# Designing an antibody Fv against a DUF3173 protein

The target is a DUF3173 domain-containing protein from Lactobacillaceae, possibly just one domain of it. Its site combines largely hydrophobic helical surfaces with neighbouring loops, including a stretch near the C-terminus.

Target sequence: MKKEFVNYKDLRQLGFGDNQARRIIRLAKKKLVEKGYAFYNGKRVGLVPAKAVAEVIGVPFKEDDNF

Starting design: VH: EVQLVQSGAEVKKPGASVKVSCKASGYTFTSYNMHWVRQAPGQGLEWIGGIIPLYGITYYRRKFQGRVTMTADTSTSTVYMELSSLRSEDTAVYYCARQYHNLEKLLGYLDYWGQGTLVTVSS VL: DVQVTQSPSSLSASVGDRVTITCRSSQSLSSGLFVNTLSWYLHKPGKAPQLLIYDVSKRASGVPDRFSGSGSGTDFTLTISSLQPEDFATYYCLQARVTSYTFGQGTKVEIK

The predicted pose of the binder on its target:
Amino acid sequence: MKKEFVNYKDLRQLGFGDNQARRIIRLAKKKLVEKGYAFYNGKRVGLVPAKAVAEVIGVPFKEDDNF
Amino acid sequence: EVQLVQSGAEVKKPGASVKVSCKASGYTFTSYNMHWVRQAPGQGLEWIGGIIPLYGITYYRRKFQGRVTMTADTSTSTVYMELSSLRSEDTAVYYCARQYHNLEKLLGYLDYWGQGTLVTVSS
Amino acid sequence: DVQVTQSPSSLSASVGDRVTITCRSSQSLSSGLFVNTLSWYLHKPGKAPQLLIYDVSKRASGVPDRFSGSGSGTDFTLTISSLQPEDFATYYCLQARVTSYTFGQGTKVEIK
């Protein structure tokens, strides 16, 4: 199964610094809350959909329909 | 028409800093990432780093980490690159380049380039 | 860290020749969570680099059809089917990963 959710550690492994990785996660959560996904308003929510991150950083997430 | 217009040539002494500007026009500035690439005399192209102008999020090649700062001013559609602690090997032509963004096929390629800014570091 | 190596580093050719330049990456385009890609650029002294090929094989607007790109995984090729006088330049491949953009060292194409 392909990973569809990411946290700040995943973004650090991509090459973002710690502060930038955490900021990207925060921005992705904010976008999701603005779209009506109130779950992501929680402070302890550290995993976000990779598609939300892709929107923030301007890089598409690999999609794979194989389950 | 997309245009990236860079600031003029600079001559600096070792240890100084230089700040190069890149003014964008002809597109929605905050919808595209911007990159900086340089070429030293007799050398190939070298990627320095990139910036997400909407958020001010930056990422730098490791070799420049700690010496480079990229910023964006969305009110003037301008990206800046500042390189500090200059050395003679930093003598190069510096280019800004726009990363193409297509929501269906966002790909990391550099479709429009600035005219280049020569930075000369000499004592 | 990603290593990108072009071959050859330079070549001499005549107008009308078929030219092939290869680009090899230490990491596959298919690795990682986000889309990675390979693109090709032409660079002449005194001019800004120019995008030739994006997404491995697609020609940028205004690029003649004598330029073609191919490849997958770690191995990629730029082909110029019939070299023209304006094609004498240095060519670069670029592997782009989210925060890691790596140019090949370049291939200088000189007139014979």
């Amino acid at each position: 199964m392909k990973k569809e959710f990411v946290n700040y550690k995943d973004l650090r492994q991509l090459g973002f610094g710690d502060n930038q990785a955490r900021r990207i996660i925060r921005l992705a959560k904010k976008k999701l809350v603005e779209k009506g996904y109130a779950f992501y308003n929680g402070k302890r929510v550290g995993l976000v959909p990779a598609k939300a991150v892709a929107e923030v950083i301007g890089v598409p997430f690999k999609e794979d329909d194989n389950f | 028409e997309v245009q990236l217009v860079q600031s003029g040539a600079e001559v600096k002494k070792p240890g100084a800093s230089v700040k190069v500007s890149c003014k964008a026009s002809g597109y929605t500035f905050t919808s595209y990432n911007m990159h900086w690439v340089r070429q030293a005399p007799g050398q190939g192209l070298e990627w320095i780093g990139g910036i997400i102008p909407l958020y001010g999020i930056t990422y730098y090649r490791r070799k420049f980490q700690g010496r480079v700062t990229m910023t964006a001013d969305t009110s003037t559609s301008t990206v800046y690159m500042e390189l500090s602690s200059l050395r003679s090997e930093d003598t190069a032509v510096y280019y800004c380049a726009r990363q193409y963004h297509n929501l269906e096929k966002l790909l990391g390629y550099l479709d429009y380039w600035g005219q280049g800014t020569l930075v000369t570091v000499s004592s | 860290d990603v290593q990108v190596t072009q071959s050859p580093s330079s070549l001499s050719a005549s107008v009308g020749d078929r030219v092939t330049i290869t680009c090899r990456s230490s990491q596959s385009l298919s690795s990682g969570l986000f889309v990675n890609t390979l693109s090709w650029y032409l660079h002449k002294p005194g001019k800004a680099p120019q995008l030739l090929i994006y997404d491995v094989s697609k020609r940028a607007s205004g690029v003649p059809d004598r330029f073609s790109g191919s490849g997958s995984g770690t191995d990629f090729t730029l082909t110029i089917s019939s070299l023209q006088p304006e094609d004498f330049a240095t060519y670069y491949c670029l592997q782009a990963r989210v925060t890691s953009y790596t140019f090949g060292q370049g291939t200088k194409v000189e007139i014979k």

All structures and binding effects described here are inferred by computation, not observed. Binder residues carry H: for the heavy chain or L: for the light chain, and target residues have no prefix. Numbering is sequential along each chain.

At the start, CDR-H2 lies against Phe16, Gln20, Ile24 and Leu27, while CDR-H3 covers Gly58 to Pro60. CDR-L1 hydrogen-bonds to Pro60 and Lys62 through its backbone, and CDR-L3 meets Leu14 and Phe16.

## CDR-L1 and the surrounding loops

What follows from H:Asn102 to Asp, H:Leu106 to Lys, L:Phe34 to Tyr and L:Asn36 to Asp? H:Leu106 covers Gly58 to Pro60, L:Phe34 sits in a pocket among Leu14, Val53, Ala54, Ile57 and Phe61, and neither asparagine makes lasting contact.

Predicted binding is improved, and this becomes the running best. L:Tyr34 adds a hydrogen bond to the Ala50 backbone, and H:Lys106 reaches Glu63, whose charge may suit it. The aspartates make little or no contact, but no single mutation can take the credit.

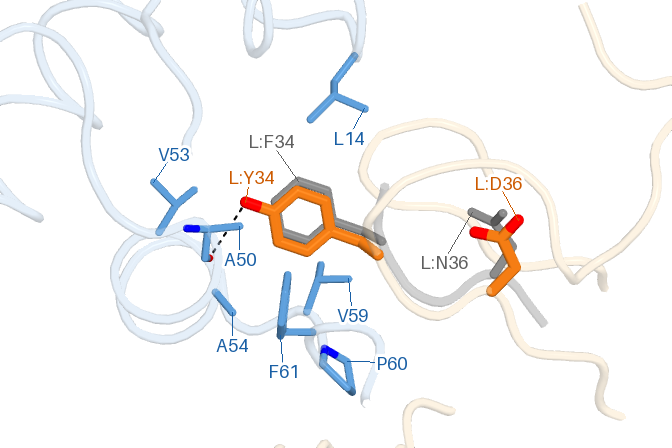
L:Phe34 to Tyr and L:Asn36 to Asp with Leu14, Ala50 and Phe61, showing old side chains in gray, new ones in orange and target residues in blue. These views use one predicted model apiece and draw its polar contacts as dashes; some don't hold up in repeat predictions, and the text doesn't count them.

How do H:Tyr55 to Phe, H:Leu103 to Arg, L:Leu33 to Asn and L:Thr99 to Val fare? In order, the old residues contact Arg23, Leu27 and Val56; Glu55 and Val59; Glu4 and Val6; and Leu14 and Phe16.

The variant is far inferior by the score and cannot be placed reliably. One possible cause is that valine lacks the hydroxyl with which L:Thr99 bonds to the Leu14 backbone.

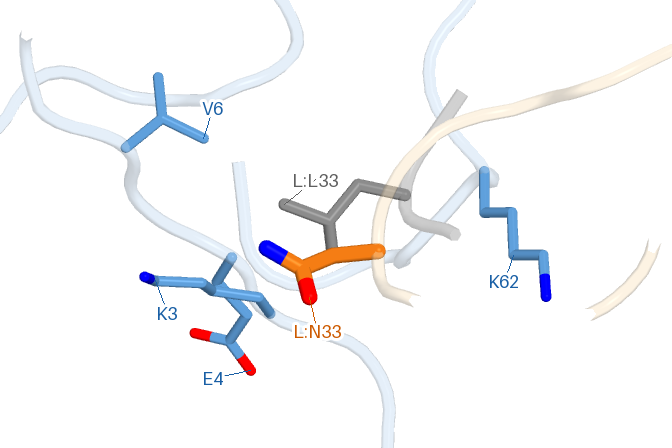
L:Leu33 to Asn, with Lys3, Glu4, Val6 and Lys62.

What about H:Ile57 to Leu, H:His101 to Tyr, L:Tyr34 to Phe and L:Tyr101 to Leu? H:Ile57 touches Phe16 and Ile24, H:His101 touches Gly58, L:Tyr34 fills the pocket, and L:Tyr101 has no stable contact.

The modelled interaction gets weaker. H:Leu57 trades Phe16 for Gln20, and H:Tyr101 stays on Gly58. Hydrogen bonds to Ala50 and from H:Gln99 to Gly58 disappear, leaving several possible causes.

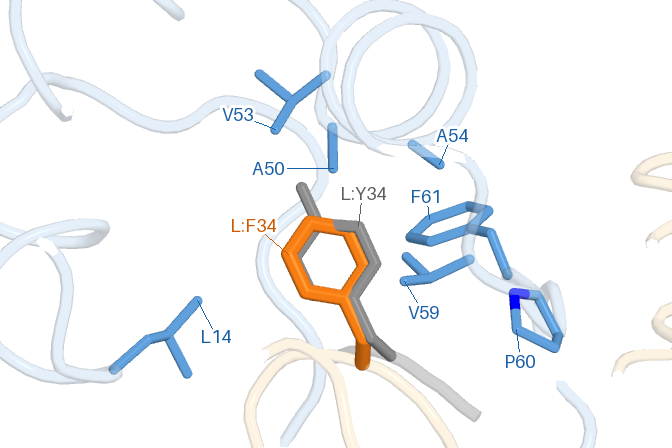
L:Tyr34 to Phe, with Leu14, Ala50, Val53 and Phe61.

What comes of L:Ser31 to Glu and L:Ala96 to Ile? The serine grazes Lys62, and the alanine has no lasting contact.

The pair is predicted to stabilize the complex and is kept. L:Glu31 bonds to Lys62 through its backbone and may also attract its positive charge, while L:Ile96 makes no regular contact. Elsewhere, H:Lys106 gains Pro60 and a bond to the Phe61 backbone, and H:Tyr59 regains Phe16.

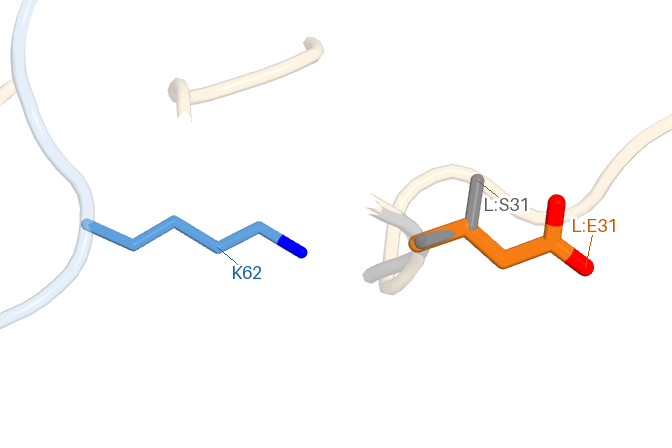
L:Ser31 to Glu beside Lys62.

## CDR-H2 on the helices, CDR-L1 along the C-terminal stretch

What happens with H:Tyr55 to Met and L:Val35 to Glu? The tyrosine rests on Leu27 and Val56, its backbone bonded to Arg23. The valine lies against Pro60 and Lys62, sharing a backbone hydrogen bond with Pro60.

Predicted binding is greatly reduced, and no dependable arrangement emerges. Losing a ring on the helices or putting a charge against proline could each spoil nonpolar packing.

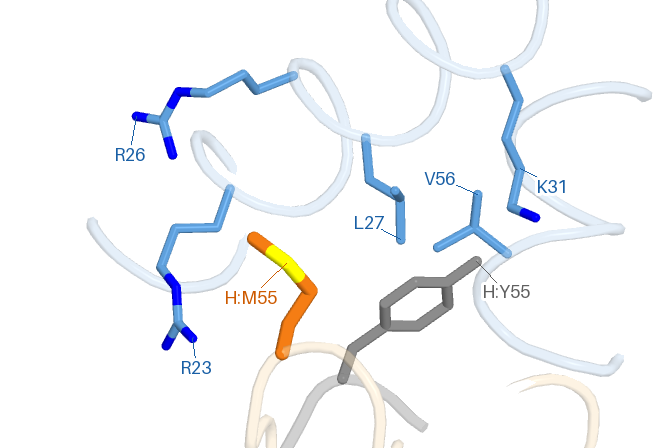
H:Tyr55 to Met, with Arg23, Leu27 and Val56.

Where do H:Ile57 to Tyr, H:His101 to Gln, L:Gly32 to Asp and L:Val35 to Met lead? The isoleucine touches Phe16, Gln20 and Ile24, the histidine Gly58, the glycine Lys62, and the valine Pro60 and Lys62.

By the model, this design is much less likely to bind, and its placement is uncertain. Tyrosine may be too bulky at H:57, though the other mutations could contribute.

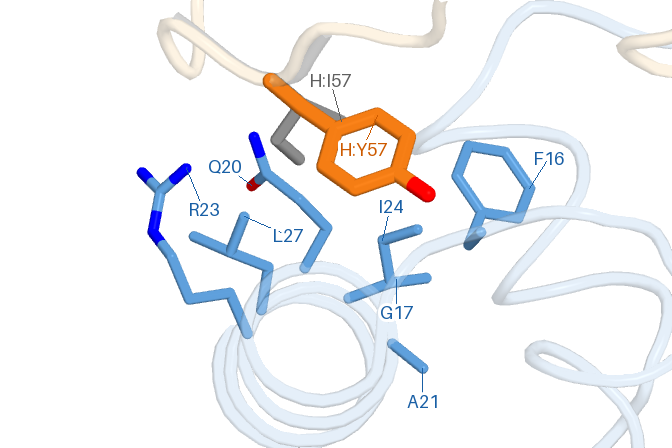
H:Ile57 to Tyr laid onto the earlier design's pose, with Phe16, Gln20 and Ile24.

What do L:Tyr34 to Phe and L:Leu38 to Phe do? The tyrosine bonds to Ala50 from the pocket, while the leucine has no persistent contact.

Predicted binding is essentially unchanged, so the running best stays. L:Phe34 fills the pocket without that bond, and L:Phe38 stays off the target. The ring probably matters more than its hydroxyl.

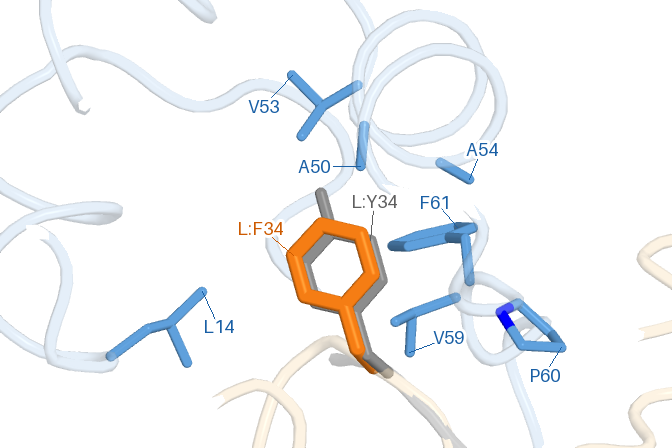
L:Tyr34 to Phe, with Ala50, Val53, Ala54 and Phe61.

And if L:Tyr34 to Phe, in that same pocket, comes with L:Leu33 to Asn? The leucine touches Phe61 and pairs its backbone with that of Lys62.

This is inferior by the score. L:Asn33 keeps both contacts and adds Lys2 and Lys3, but L:Phe34 loses Ala50 and Phe61, and H:Ile57 and H:Tyr59 leave Phe16. The scattered losses may outweigh the gains.

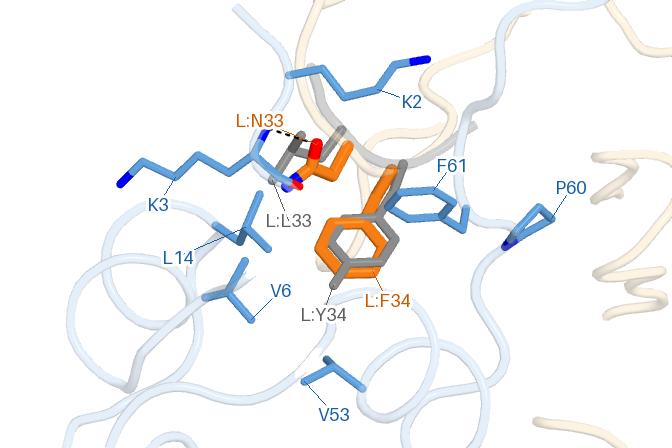
L:Tyr34 to Phe and L:Leu33 to Asn, with Lys2, Lys3, Leu14 and Phe61.

How does the design respond to H:Tyr55 to Arg and H:Asp102 to Leu? The tyrosine covers Leu27 and Val56, and the aspartate only brushes Pro60.

The modelled interaction gets much weaker, with no trustworthy structure. Arginine plausibly suits neither that hydrophobic patch nor the nearby Arg23 and Lys31, although its effect is not isolated.

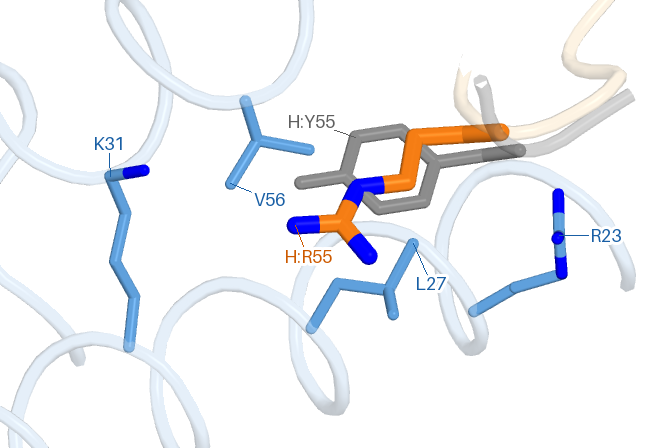
H:Tyr55 to Arg, with Arg23, Leu27, Lys31 and Val56.

What results from H:Ile57 to Lys and L:Ser30 to Asp? The isoleucine nestles among Phe16, Gln20 and Ile24, and the serine's backbone bonds to Lys62.

The pair is predicted to destabilize the complex severely, leaving its geometry unresolved. Partly burying a lysine's charge is a likely cost.

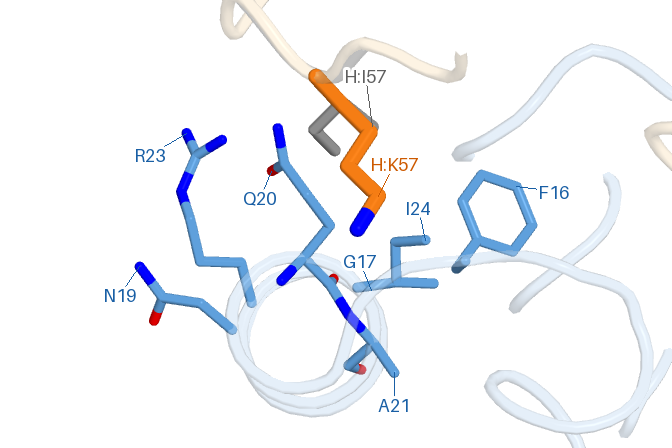
H:Ile57 to Lys laid onto the earlier design's pose, with Phe16, Gln20, Arg23 and Ile24.

## Around Pro60 and Lys62

What is the effect of H:Gly108 to Ile and L:Asp36 to Asn? Neither old residue contacts the target consistently.

The design is superior by the score and becomes the running best. H:Ile108 lies against Val59 and Pro60, while L:Asn36 just brushes Lys62. H:Gln99 and H:His101 gain bonds to the Gly58 backbone, and L:Leu29 gains one to Lys62. Added hydrophobic contact is a plausible reason, though the two mutations are not separated.

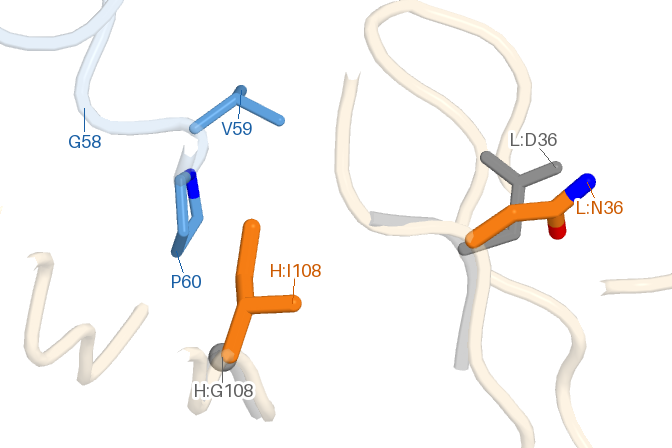
H:Gly108 to Ile and L:Asp36 to Asn, with Gly58, Val59 and Pro60.

What about L:Gly32 to Asn and L:Val35 to Tyr? The glycine now only grazes Lys62, while the valine touches Lys62 and Pro60 and bonds to the latter's backbone.

Predicted binding is reduced. L:Asn32 adds nothing, and L:Tyr35 keeps the packing but loses the backbone bond. CDR-H2 also loses contacts with Phe16, Gln20 and Ile24, suggesting that the added bulk shifts the binder.

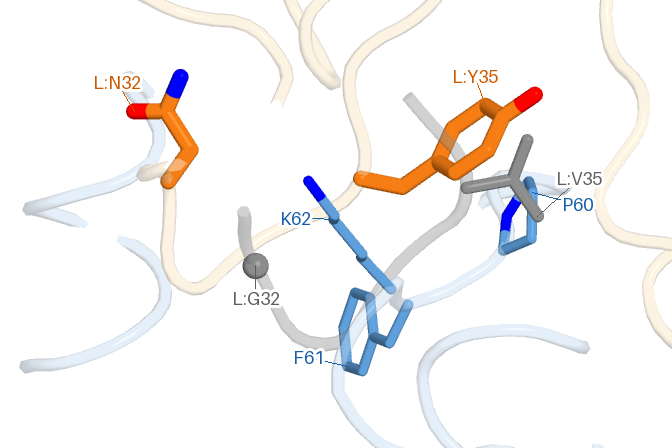
L:Val35 to Tyr and L:Gly32 to Asn, with Pro60, Phe61 and Lys62.

How do H:Ile57 to Trp, H:Tyr59 to Leu, H:Lys106 to Tyr and L:Leu33 to Glu turn out? In order, the old residues meet Gln20 and Ile24; Phe16; Pro60 and Phe61; and Lys3, Phe61 and Lys62.

The model finds binding far less likely and settles on no clear complex. Every trial replacing H:Ile57 has lost ground, hinting at a tight fit there, though always alongside other mutations.

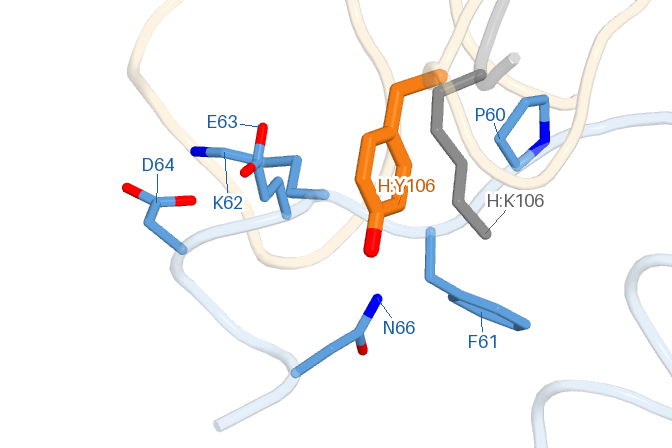
H:Lys106 to Tyr, with Pro60, Phe61 and Glu63.

What follows from H:Thr58 to Gln, L:Leu29 to Asp, L:Gly32 to Trp and L:Tyr34 to Met? The threonine bonds to Gln20, the leucine's backbone bonds to Lys62, the glycine skims Lys62, and the tyrosine occupies the pocket.

The modelled interaction weakens. H:Gln58 holds Gln20 through its backbone, but all three new light-chain residues merely brush Lys62. The vacated pocket is probably the main loss.

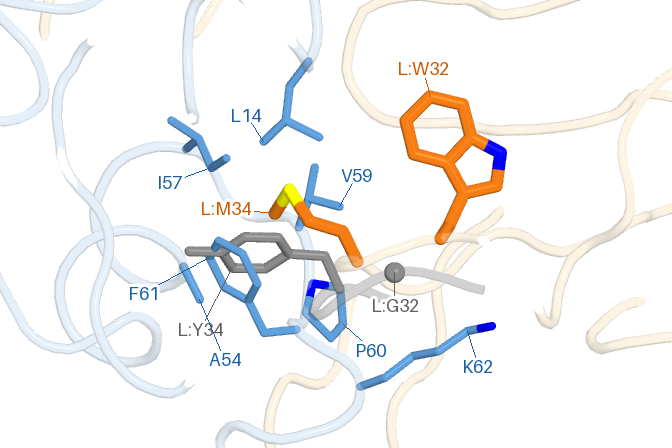
L:Tyr34 to Met and L:Gly32 to Trp, with Leu14, Ala54, Phe61 and Lys62.

## The helix end at Ile57 and the rim

What happens with H:Ile52 to Trp and H:Tyr59 to Leu? The old side chains rest on the target's Ile57 and Phe16, respectively.

The variant is inferior by the score. H:Trp52 spreads across Glu55 to Gly58 and H:Leu59 keeps Phe16, so the contacts do not readily explain the decline.

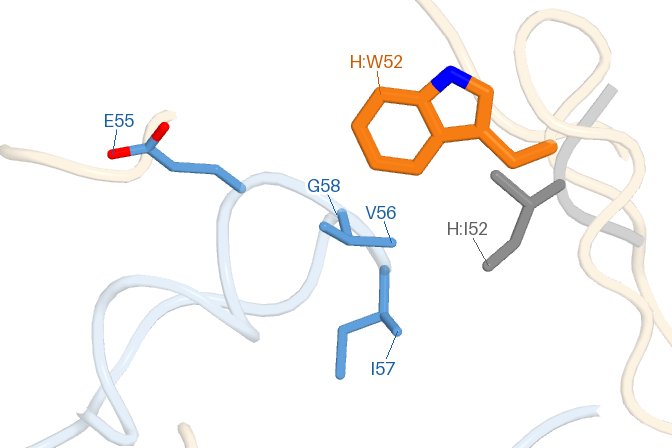
H:Ile52 to Trp, with Glu55, Val56, Ile57 and Gly58.

Where do H:Ile52 to Leu, H:Leu103 to Asp, H:Glu104 to Arg and L:Glu31 to Tyr lead? H:Ile52 touches Ile57, and H:Leu103 touches Ala54, Glu55 and Pro60. H:Glu104 has no regular partner, and L:Glu31 bonds to Lys62.

Predicted binding is sharply reduced. H:Leu52 and L:Tyr31 preserve the old contacts, and H:Arg104 finds none. H:Asp103 forms a salt bridge with Lys51 and bonds to the Phe61 backbone, which may not repay the lost hydrophobic packing.

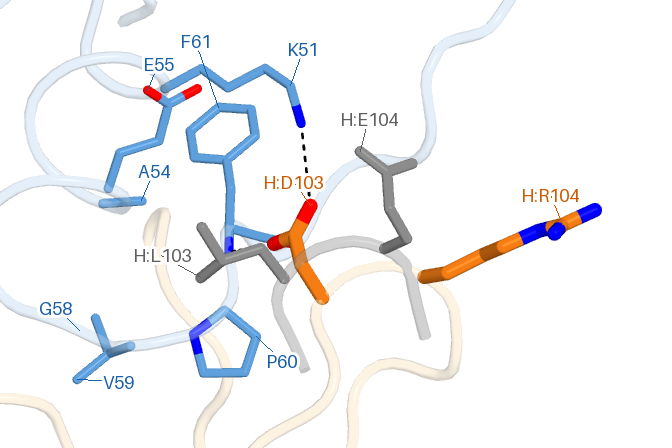
H:Leu103 to Asp and H:Glu104 to Arg, with Lys51, Ala54, Glu55 and Pro60.

What comes of L:Leu33 to Glu and L:Tyr34 to Phe? The leucine contacts Lys3, Phe61 and Lys62, and the tyrosine bonds to Ala50 in the pocket.

The score is about level, and neither is kept. L:Glu33 retains the leucine's contacts, adding Lys2 and a bond to the Lys3 backbone, while L:Phe34 gives up only Ala50. The neighbouring lysines may help accommodate an acid.

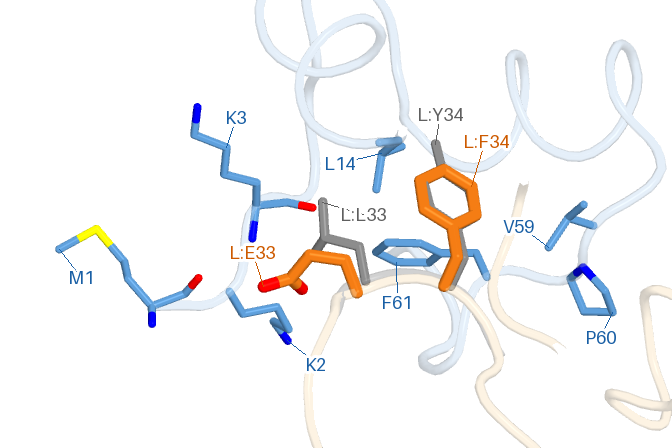
L:Tyr34 to Phe and L:Leu33 to Glu, with Lys2, Lys3, Leu14 and Phe61.

What do H:Tyr59 to Trp and L:Glu31 to Trp do? The tyrosine leans on Phe16, and the glutamate's backbone bonds to Lys62.

Predicted binding is roughly unchanged, and the running best stands. Both contacts survive, suggesting that H:59 accepts a larger ring and that L:31 does not need a charge.

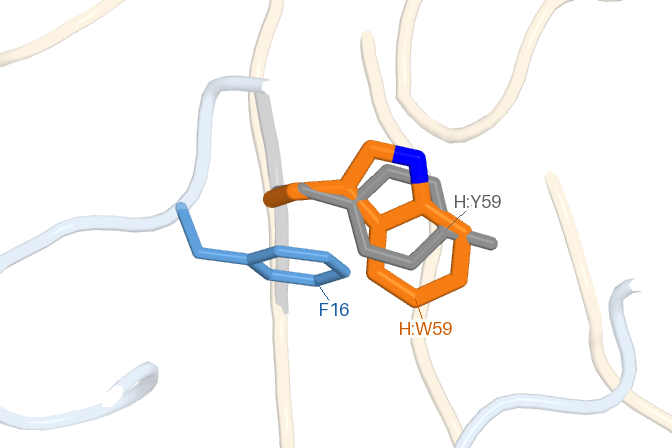
H:Tyr59 to Trp beside Phe16.

## The whole interface

The overall best design carries H:Asn102 to Asp, H:Leu106 to Lys, H:Gly108 to Ile, L:Ser31 to Glu, L:Phe34 to Tyr and L:Ala96 to Ile, with L:Asn36 restored. It is far superior to the start by the score, and its interface is predicted with confidence.

Final design: VH: EVQLVQSGAEVKKPGASVKVSCKASGYTFTSYNMHWVRQAPGQGLEWIGGIIPLYGITYYRRKFQGRVTMTADTSTSTVYMELSSLRSEDTAVYYCARQYHDLEKKLIYLDYWGQGTLVTVSS VL: DVQVTQSPSSLSASVGDRVTITCRSSQSLSEGLYVNTLSWYLHKPGKAPQLLIYDVSKRASGVPDRFSGSGSGTDFTLTISSLQPEDFATYYCLQIRVTSYTFGQGTKVEIK

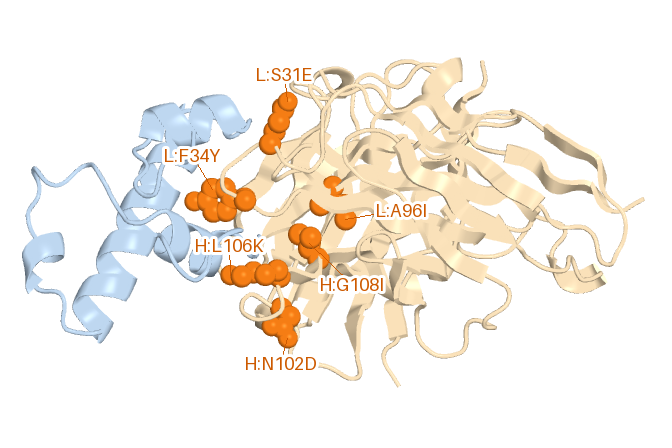
The final complex, with the target pale blue, the binder pale orange and side chains that differ from the start as orange spheres.

What does this target want from a binder? The predictions favor an aromatic ring, Tyr or Phe, at L:34 in the pocket lined by Leu14, Val53, Ala54 and Phe61. Around Pro60 they favor aliphatic packing from L:Val35, H:Leu103 and H:Ile108, supported by H:Lys106 and by hydrogen bonds to Gly58 and Lys62. On the helices they favor H:Tyr55 over Leu27 and Val56, and compact isoleucines at H:52 and H:57. Beside Phe16, H:59 can be Tyr or Trp, and L:31, which bonds through its backbone, also allows some variety.

The predictions argue against replacing H:Tyr55, H:Ile57 or L:Val35, removing the ring at L:34, or putting a charge at H:103. Each warning is an inference from mutations made in combination.